# Mutations at the interface of a minibinder and a pullulanase

The target was pullulanase from Neptunicella marina, possibly a single domain of the enzyme: MLSTALLNGCAATSALTDFYQPKSHDDLYLRGGFTWWEADEAFKVEESADNVYSVKTELIADGQPYEFRFVDKDWTEGSNCGYLDKSNQIIEVNVPANTNCNSTNENFRFTPPSSGLYEFSIDFTDEDNPLTLVKKVN

The starting design was an 87-residue minibinder: MPKYSLSSFSEEELERFRRSIRRFLEIAQEDIDKAQEEFKEEARQMSREEKKGTAQIAMEMLEELEDAREAAHARRFIRYLLTKIQQ

Predicted structure:
Amino acid sequence: MLSTALLNGCAATSALTDFYQPKSHDDLYLRGGFTWWEADEAFKVEESADNVYSVKTELIADGQPYEFRFVDKDWTEGSNCGYLDKSNQIIEVNVPANTNCNSTNENFRFTPPSSGLYEFSIDFTDEDNPLTLVKKVN
Amino acid sequence: MPKYSLSSFSEEELERFRRSIRRFLEIAQEDIDKAQEEFKEEARQMSREEKKGTAQIAMEMLEELEDAREAAHARRFIRYLLTKIQQ
């Protein structure tokens, strides 16, 4: 009798709170050494296609890599996206890379082959298997 | 690579930009995080034109740096400024 009444209140409150937290990916920023790892509003992603989030920036091709990830302001677990495994660390133009959004230290590296405007995107079409892509904007 | 004109700056302003770059590089040799925190504070007070002038001078200085570690720090400095100028 006593134990049944004690369980209902706590479970209902927790479940309702979880239902009101819809998943969104538009709070991500492109953050990297070139932003000194700050969340810069100019580098906040925008949805460029259904569940694909992108940002554009000029890069200098000087032979040195750009280290980066997609992450929110607070480095929140689930919103902290780097490479899935070491074979995905080196990004090549137009080659999608498997992404892990529970990353802590797995930064991508991209060495632009030429200077100019590049688009960095993260594709959540498959929420469990995000893909990171870098391409040059002609 | 962007190229910014320096013709609108006085010699005093240009020397101020050189001092900012040299100070960053000096501190970065020992503590890059400290160098970055100190320059972020300075950069908040800089106009967009001052950022452009500083970036241009830093790019010119980079061409003449022989030490690989120092050149890497200069490159980090330049990339940051270019990011802030785009805003």

The target site consisted mostly of loops. It offered aromatic and aliphatic surfaces (Phe34, Trp36, Phe43, Ile60, Tyr66) alongside acidic side chains (Glu38, Asp40, Asp62). The binder's fourth helix lay across these, while residues from its first two helices also met target Trp36.

All structures and outcomes below came from structure prediction, and real binding may differ. Each step mutated the best design so far, called the reference. Mutated residues always belong to the binder.

## Step 1: Lys40Arg and Arg79Glu

Lys40 lay against target Trp36 and formed a salt bridge with Glu38. Arg79 rested on target Phe34 and Tyr66, paired with Asp62 and hydrogen-bonded to the backbone of Gln64 and Pro65. Replacing both was predicted to be deleterious. The binder shifted, leaving Arg40 without a stable partner and Glu79 against target Trp36. Charge reversal near Asp62 was a plausible cause, though it was not isolated.

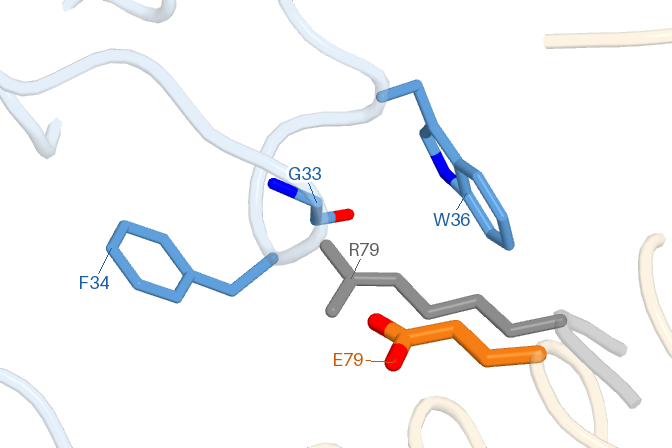
Arg79Glu near target Gly33, Phe34 and Trp36, with the old side chain gray, the new one orange and target residues blue. These views use one predicted model apiece and draw its polar contacts as dashes; the text counts only contacts that most of the models share.

## Step 2: Arg75Asn and Tyr80Leu

Arg75 paired with target Asp62 and touched Gln64, while Tyr80 covered Thr35 and Trp36. These mutations were predicted to be strongly deleterious, and no reliable binding mode emerged. Losing the charge, the aromatic ring or both may have been responsible.

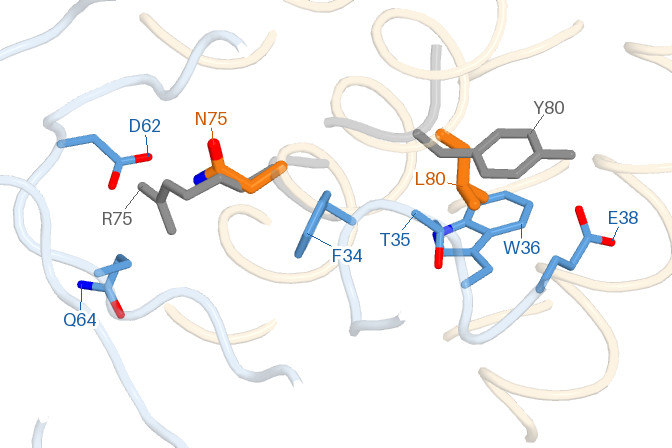
Tyr80Leu and Arg75Asn with target Thr35, Trp36, Asp62 and Gln64.

## Step 3: Gln87Tyr

The terminal Gln87 hydrogen-bonded to target Asp40 and lay against Ala42. Tyrosine here was predicted to be highly deleterious, leaving the binder's placement uncertain. Its rigid ring probably could not reproduce the hydrogen bond of the flexible amide.

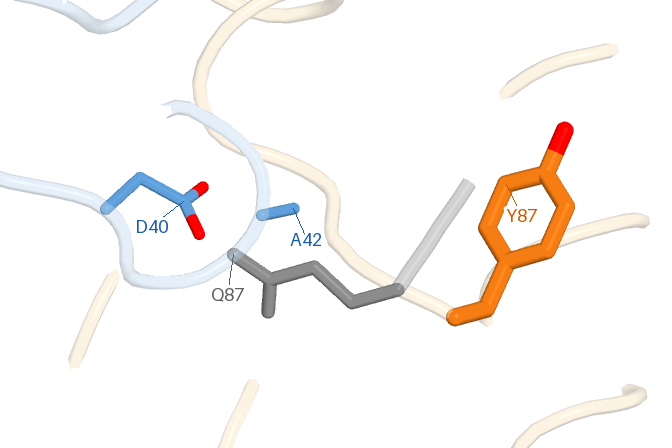
Gln87Tyr beside target Asp40 and Ala42.

## Step 4: Arg76Asn

Arg76 made a hydrogen bond to target Trp36 through its backbone. Asparagine was predicted to be beneficial, and this variant became the reference. Asn76 both hydrogen-bonded to Trp36 and nestled against it, suggesting that a compact amide suited this spot better than a long, charged side chain.

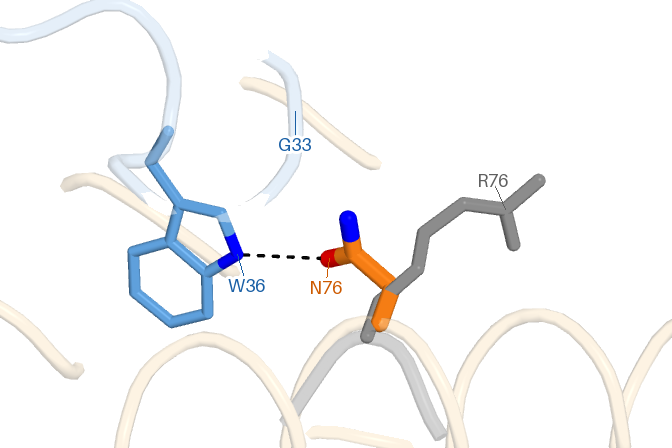
Arg76Asn near target Gly33 and Trp36.

## Step 5: Lys40Arg, Phe77Ile and Arg79Asp

Lys40 and Phe77 both contacted target Trp36, with Lys40 also bridging to Glu38, and Arg79 retained its network around Asp62. The predicted effect was severely deleterious, with no dependable pose. As in step 1, an acid at position 79 may have repelled Asp62, but either accompanying mutation could have contributed.

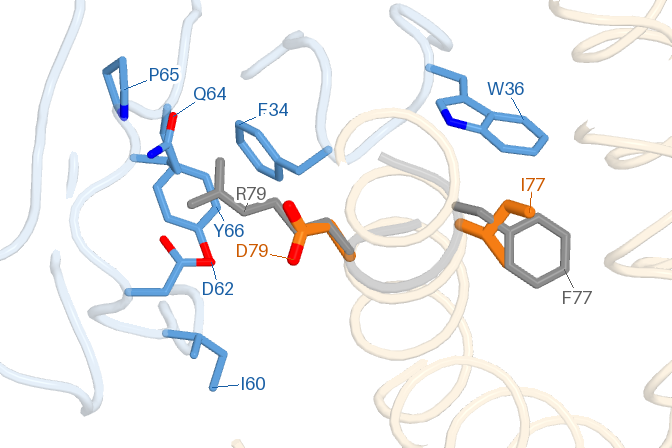
Arg79Asp and Phe77Ile with target Phe34, Trp36, Asp62 and Tyr66.

## Step 6: Gln36Met, Arg79Ser and Thr83Asn

Besides Arg79, this step replaced Gln36, which touched target Trp36, and Thr83, which hydrogen-bonded to the backbone of target Phe34 and leaned on Phe43. It was predicted to be strongly deleterious. The binder moved: Ser79 and Asn83 met target Trp37, Asn83 hydrogen-bonded to Asn107, and Met36 had no lasting contact. The original fourth-helix residues had perhaps fixed the binder's orientation.

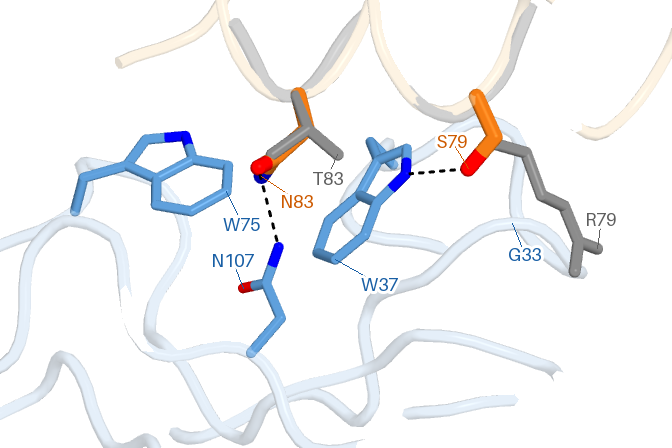
Arg79Ser and Thr83Asn near target Trp37 and Asn107.

## Step 7: Pro2Arg and Phe39His

Pro2 rested on target Ile60, and Phe39 on Trp36. Mutating the pair was predicted to be highly deleterious. His39 still reached Trp36, but Arg2 found no regular partner. Binder Met1 also left Ile60, and Asn76 lost its hydrogen bond. Both new residues were more polar, which may have suited these hydrophobic surfaces poorly.

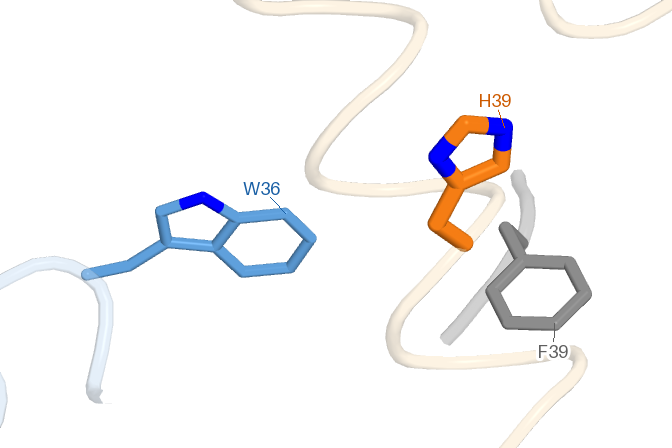
Phe39His beside target Trp36.

## Step 8: Phe24Val, Lys40Glu and Arg75Asn

Phe24 and Lys40 flanked target Trp36, Lys40 paired with Glu38, and Arg75 in this reference touched only Gln64. Together the mutations were predicted to be severely deleterious, and the binder could not be placed reliably. Reduced cover for Trp36 and a negative charge facing Glu38 were both possible explanations.

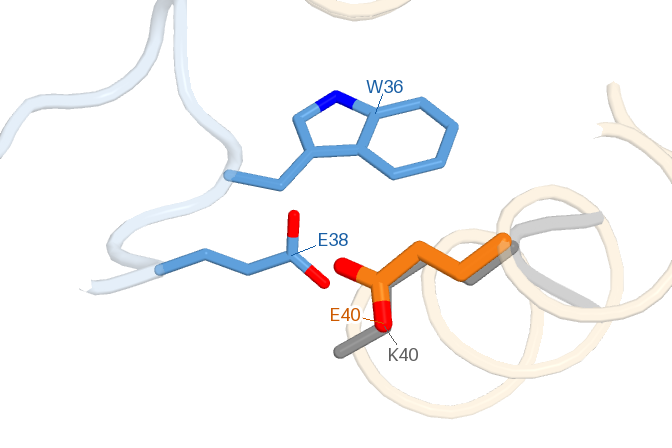
Lys40Glu with target Trp36 and Glu38.

## Step 9: Lys40Ile, Tyr80Asn and Thr83Ala

The original residues spanned target Phe34, Thr35, Trp36, Glu38 and Phe43. Their replacement was predicted to be strongly deleterious and yielded no trustworthy complex. Removing a salt bridge, an aromatic ring and a hydrogen-bonding hydroxyl at once probably cost too much of the interface.

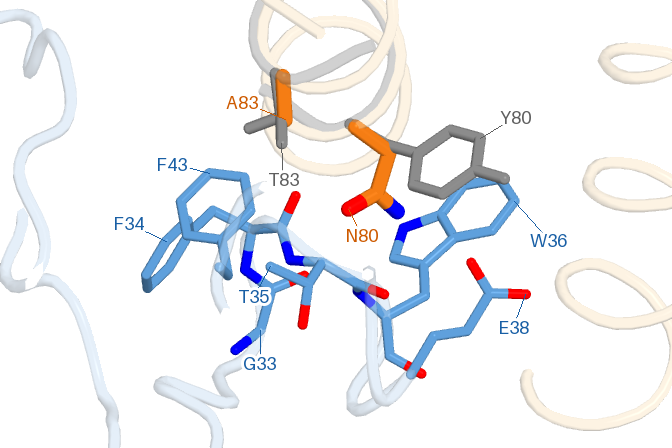
Tyr80Asn and Thr83Ala with target Phe34, Thr35, Trp36 and Phe43.

## Step 10: Lys51Leu, Arg75Val and Asn76Arg

Lys51 had no persistent target contact, Arg75 touched target Gln64, and Asn76 engaged Trp36. A highly deleterious effect was predicted, without a well-defined pose. The starting design had bound in the model with Arg76, so that reversion alone seemed an insufficient explanation.

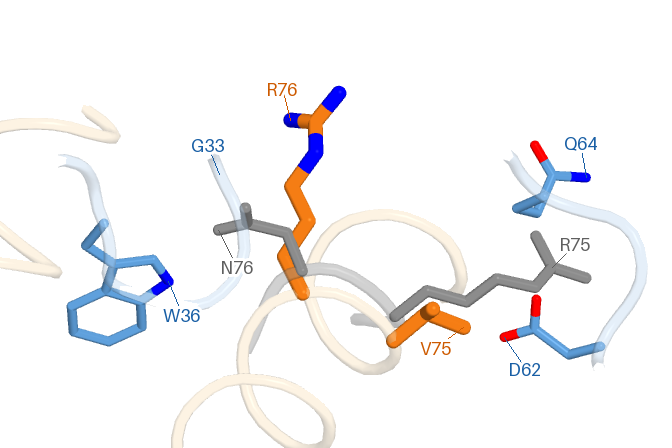
Asn76Arg and Arg75Val near target Gly33, Trp36, Asp62 and Gln64.

## Step 11: Met1Ser and Leu81Val

Met1 lay on target Ile60, whereas Leu81 made no regular contact with the target. The combination was predicted to be beneficial and was carried forward as the reference. Neither new residue engaged the target steadily, so their contacts did not explain the gain.

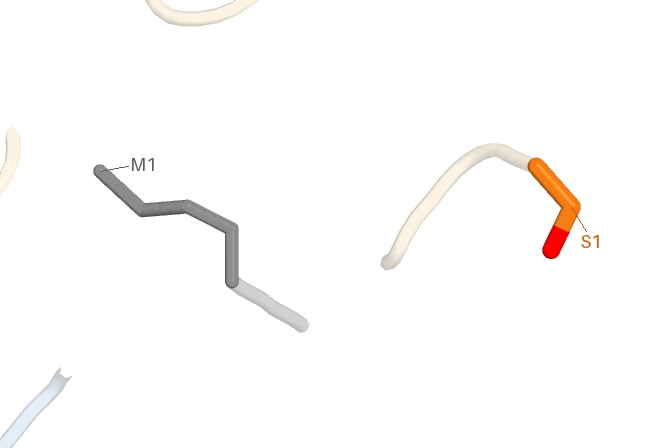
Met1Ser, with no target residue close enough to draw.

## Step 12: Gln36Lys and Met59Leu

Gln36 touched target Trp36, while Met59, in the third helix, had no consistent partner on the target. This pair was predicted to be strongly deleterious. No credible pose remained, and this step alone could not distinguish the two mutations.

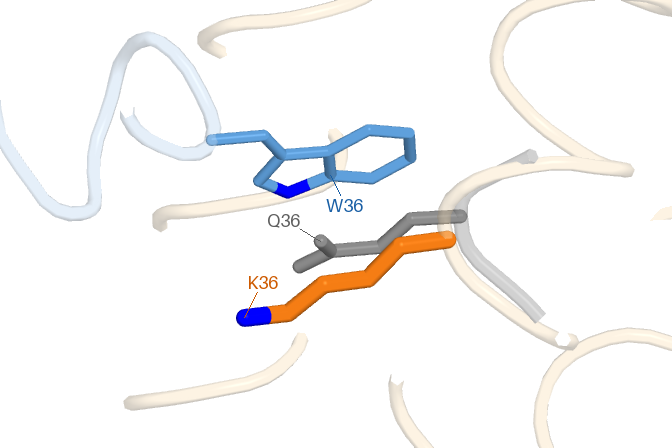
Gln36Lys beside target Trp36.

## Step 13: Arg75Lys and Leu82Tyr

In the current reference, Arg75 again paired with target Asp62 and touched Gln64, and Leu82 sat on Ile60. The prediction for this variant was deleterious. Lys75 merely grazed Gln64, without the salt bridge, and Tyr82 did not hold on to Ile60. Lysine may have lacked the necessary reach, and tyrosine may have fitted less well than leucine.

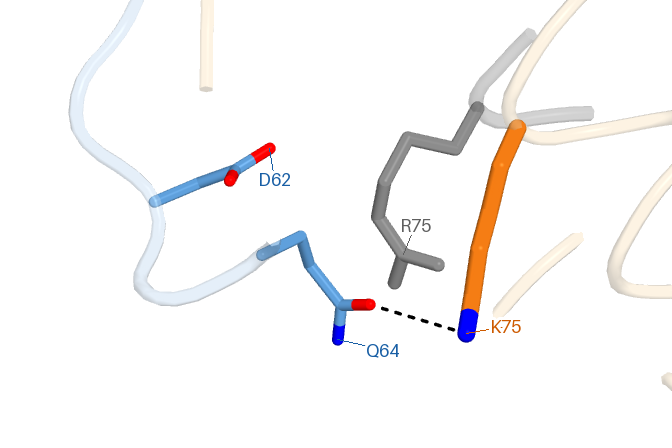
Arg75Lys with target Asp62 and Gln64.

## Step 14: Met59Leu

Met59, which made no stable target contact, was now mutated alone. Leucine was predicted to be severely deleterious, again without a reliable pose, so it could by itself account for step 12. The contacts offered no explanation, although a branched side chain might have disturbed the binder's own packing.

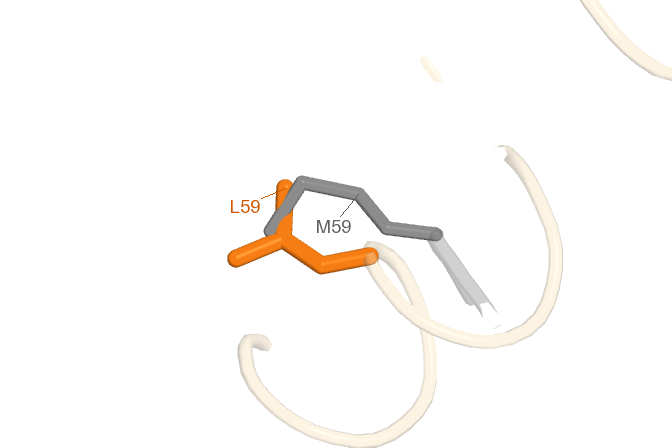
Met59Leu, with no target residue within drawing range.

## Step 15: Gln36Lys and Glu63Lys

Gln36 bordered target Trp36, and Glu63 had no lasting target contact. Introducing two lysines was predicted to be deleterious. Yet Lys36 kept the Trp36 contact and added a salt bridge to Glu38, while Lys63 brushed target Ala61. Binder Met59 and Leu62 also reached target Ile60, and binder His73 reached Trp36. These additional contacts left the decline unexplained.

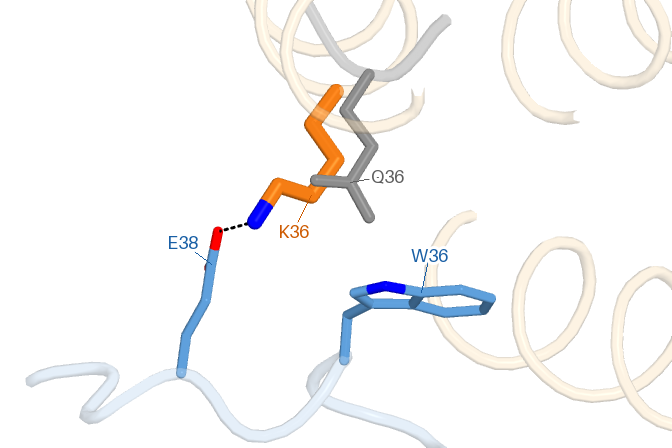
Gln36Lys near target Trp36 and Glu38.

## Step 16: Glu11Pro, Gln36Lys and Met59Leu

Of these residues, only Gln36 consistently met the target, at Trp36. The variant was predicted to be highly deleterious, and its placement was unresolved. Met59Leu was the likeliest cause, given step 14, though proline might also have disrupted the first helix.

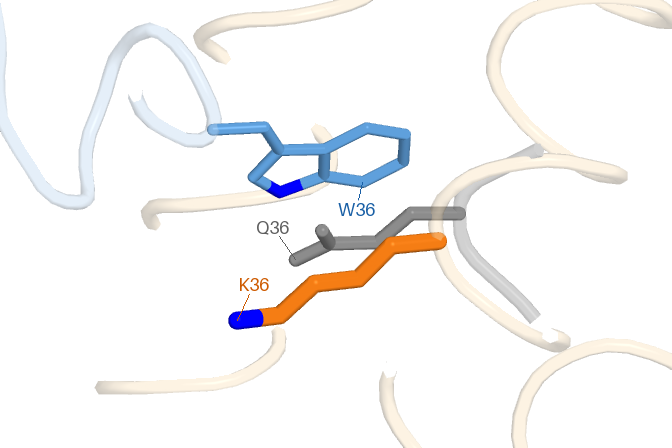
Gln36Lys alongside target Trp36.

## Step 17: Thr54Ile

Thr54, in the third helix, did not regularly touch the target. Isoleucine was predicted to be neutral, and the reference was retained. Ile54 likewise stayed off the interface, consistent with a tolerant position.

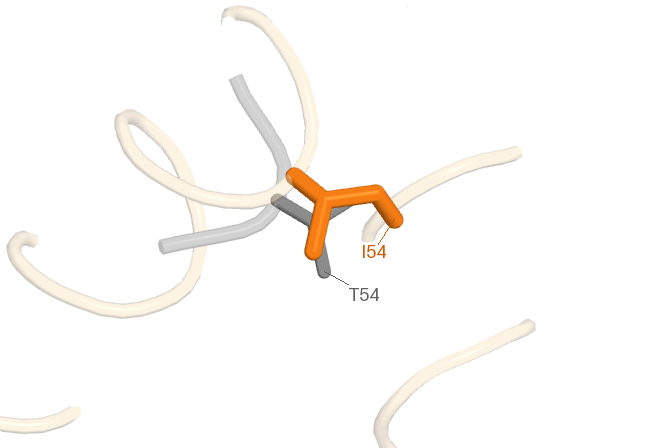
Thr54Ile, with no target residue near enough to show.

## Step 18: Ala58Gly and Asn76Gln

Ala58 lacked a steady target contact, and Asn76 by now only skimmed target Gly33 and Trp36. These mutations were predicted to be beneficial, establishing a new reference. Gly58 remained off the target, while Gln76 settled against Gly33 and hydrogen-bonded to the backbone of Phe34. The longer amide may have helped, but its effect was not separated from that of Gly58.

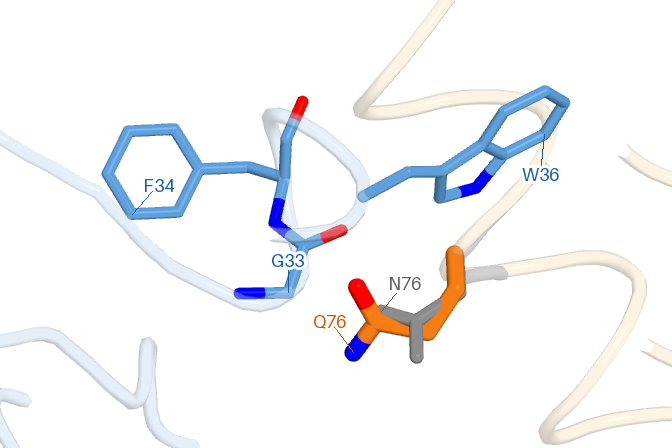
Asn76Gln with target Gly33, Phe34 and Trp36.

## Step 19: Gln36Lys, Thr54Ile and Gln76Asn

Gln36 contacted target Trp36, Thr54 had no stable partner, and Gln76 engaged Gly33 and Phe34. The three mutations were predicted to be beneficial and were kept. Lys36 lay against Trp36, and Ile54 remained off the target. Asn76 still touched Gly33 but lacked the Phe34 hydrogen bond, which was therefore apparently dispensable. Binder Lys40 stopped packing against Glu38 while keeping their salt bridge. The contacts did not account for the improvement.

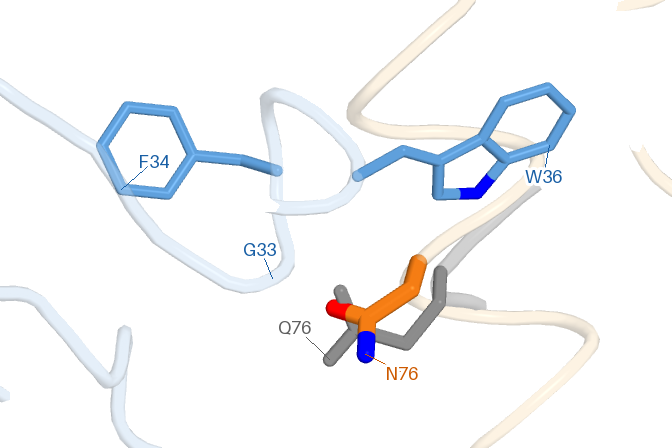
Gln76Asn near target Gly33, Phe34 and Trp36.

## The resulting design

The variant from step 19 was the best overall: SPKYSLSSFSEEELERFRRSIRRFLEIAQEDIDKAKEEFKEEARQMSREEKKGIAQIGMEMLEELEDAREAAHARNFIRYVLTKIQQ

It carried Met1Ser, Gln36Lys, Thr54Ile, Ala58Gly, Arg76Asn and Leu81Val. It was predicted to be far better than the starting design, and its interface was modelled with confidence.

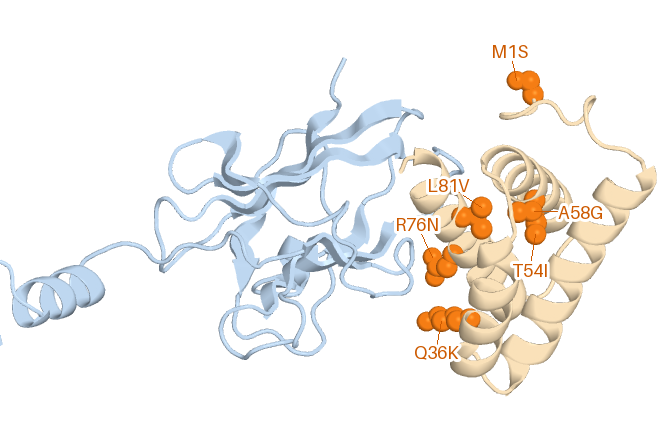
The whole final complex, with the target pale blue, the binder pale orange and side chains that differ from the start as orange spheres.

## What the target wants from a binder

The predictions favored enclosing target Trp36 with aromatic rings at binder positions 24, 39, 77 and 80, supported by the long side chains of Lys36 and Lys40. They also favored positive charges opposite the target's acids: Lys40 at Glu38, Lys84 at Asp40, and Arg75 and Arg79 at Asp62. Arg79 additionally joined the target's aromatic surface to its backbone at Gln64 and Pro65.

Elsewhere, the preferred designs had a neutral amide at position 76 near target Gly33, Leu82 on Ile60, and Thr83 against Phe34 and Phe43. Binder Gln86 hydrogen-bonded to the backbone of target Glu58, and Gln87 to Asp40.

The clearest mutations to avoid were Gln87Tyr and Met59Leu, each predicted to be strongly deleterious alone. Variants that replaced Lys40, Arg75 or Arg79, or reduced the aromatic cover of Trp36, were also disfavored, although these mutations were only examined in combination.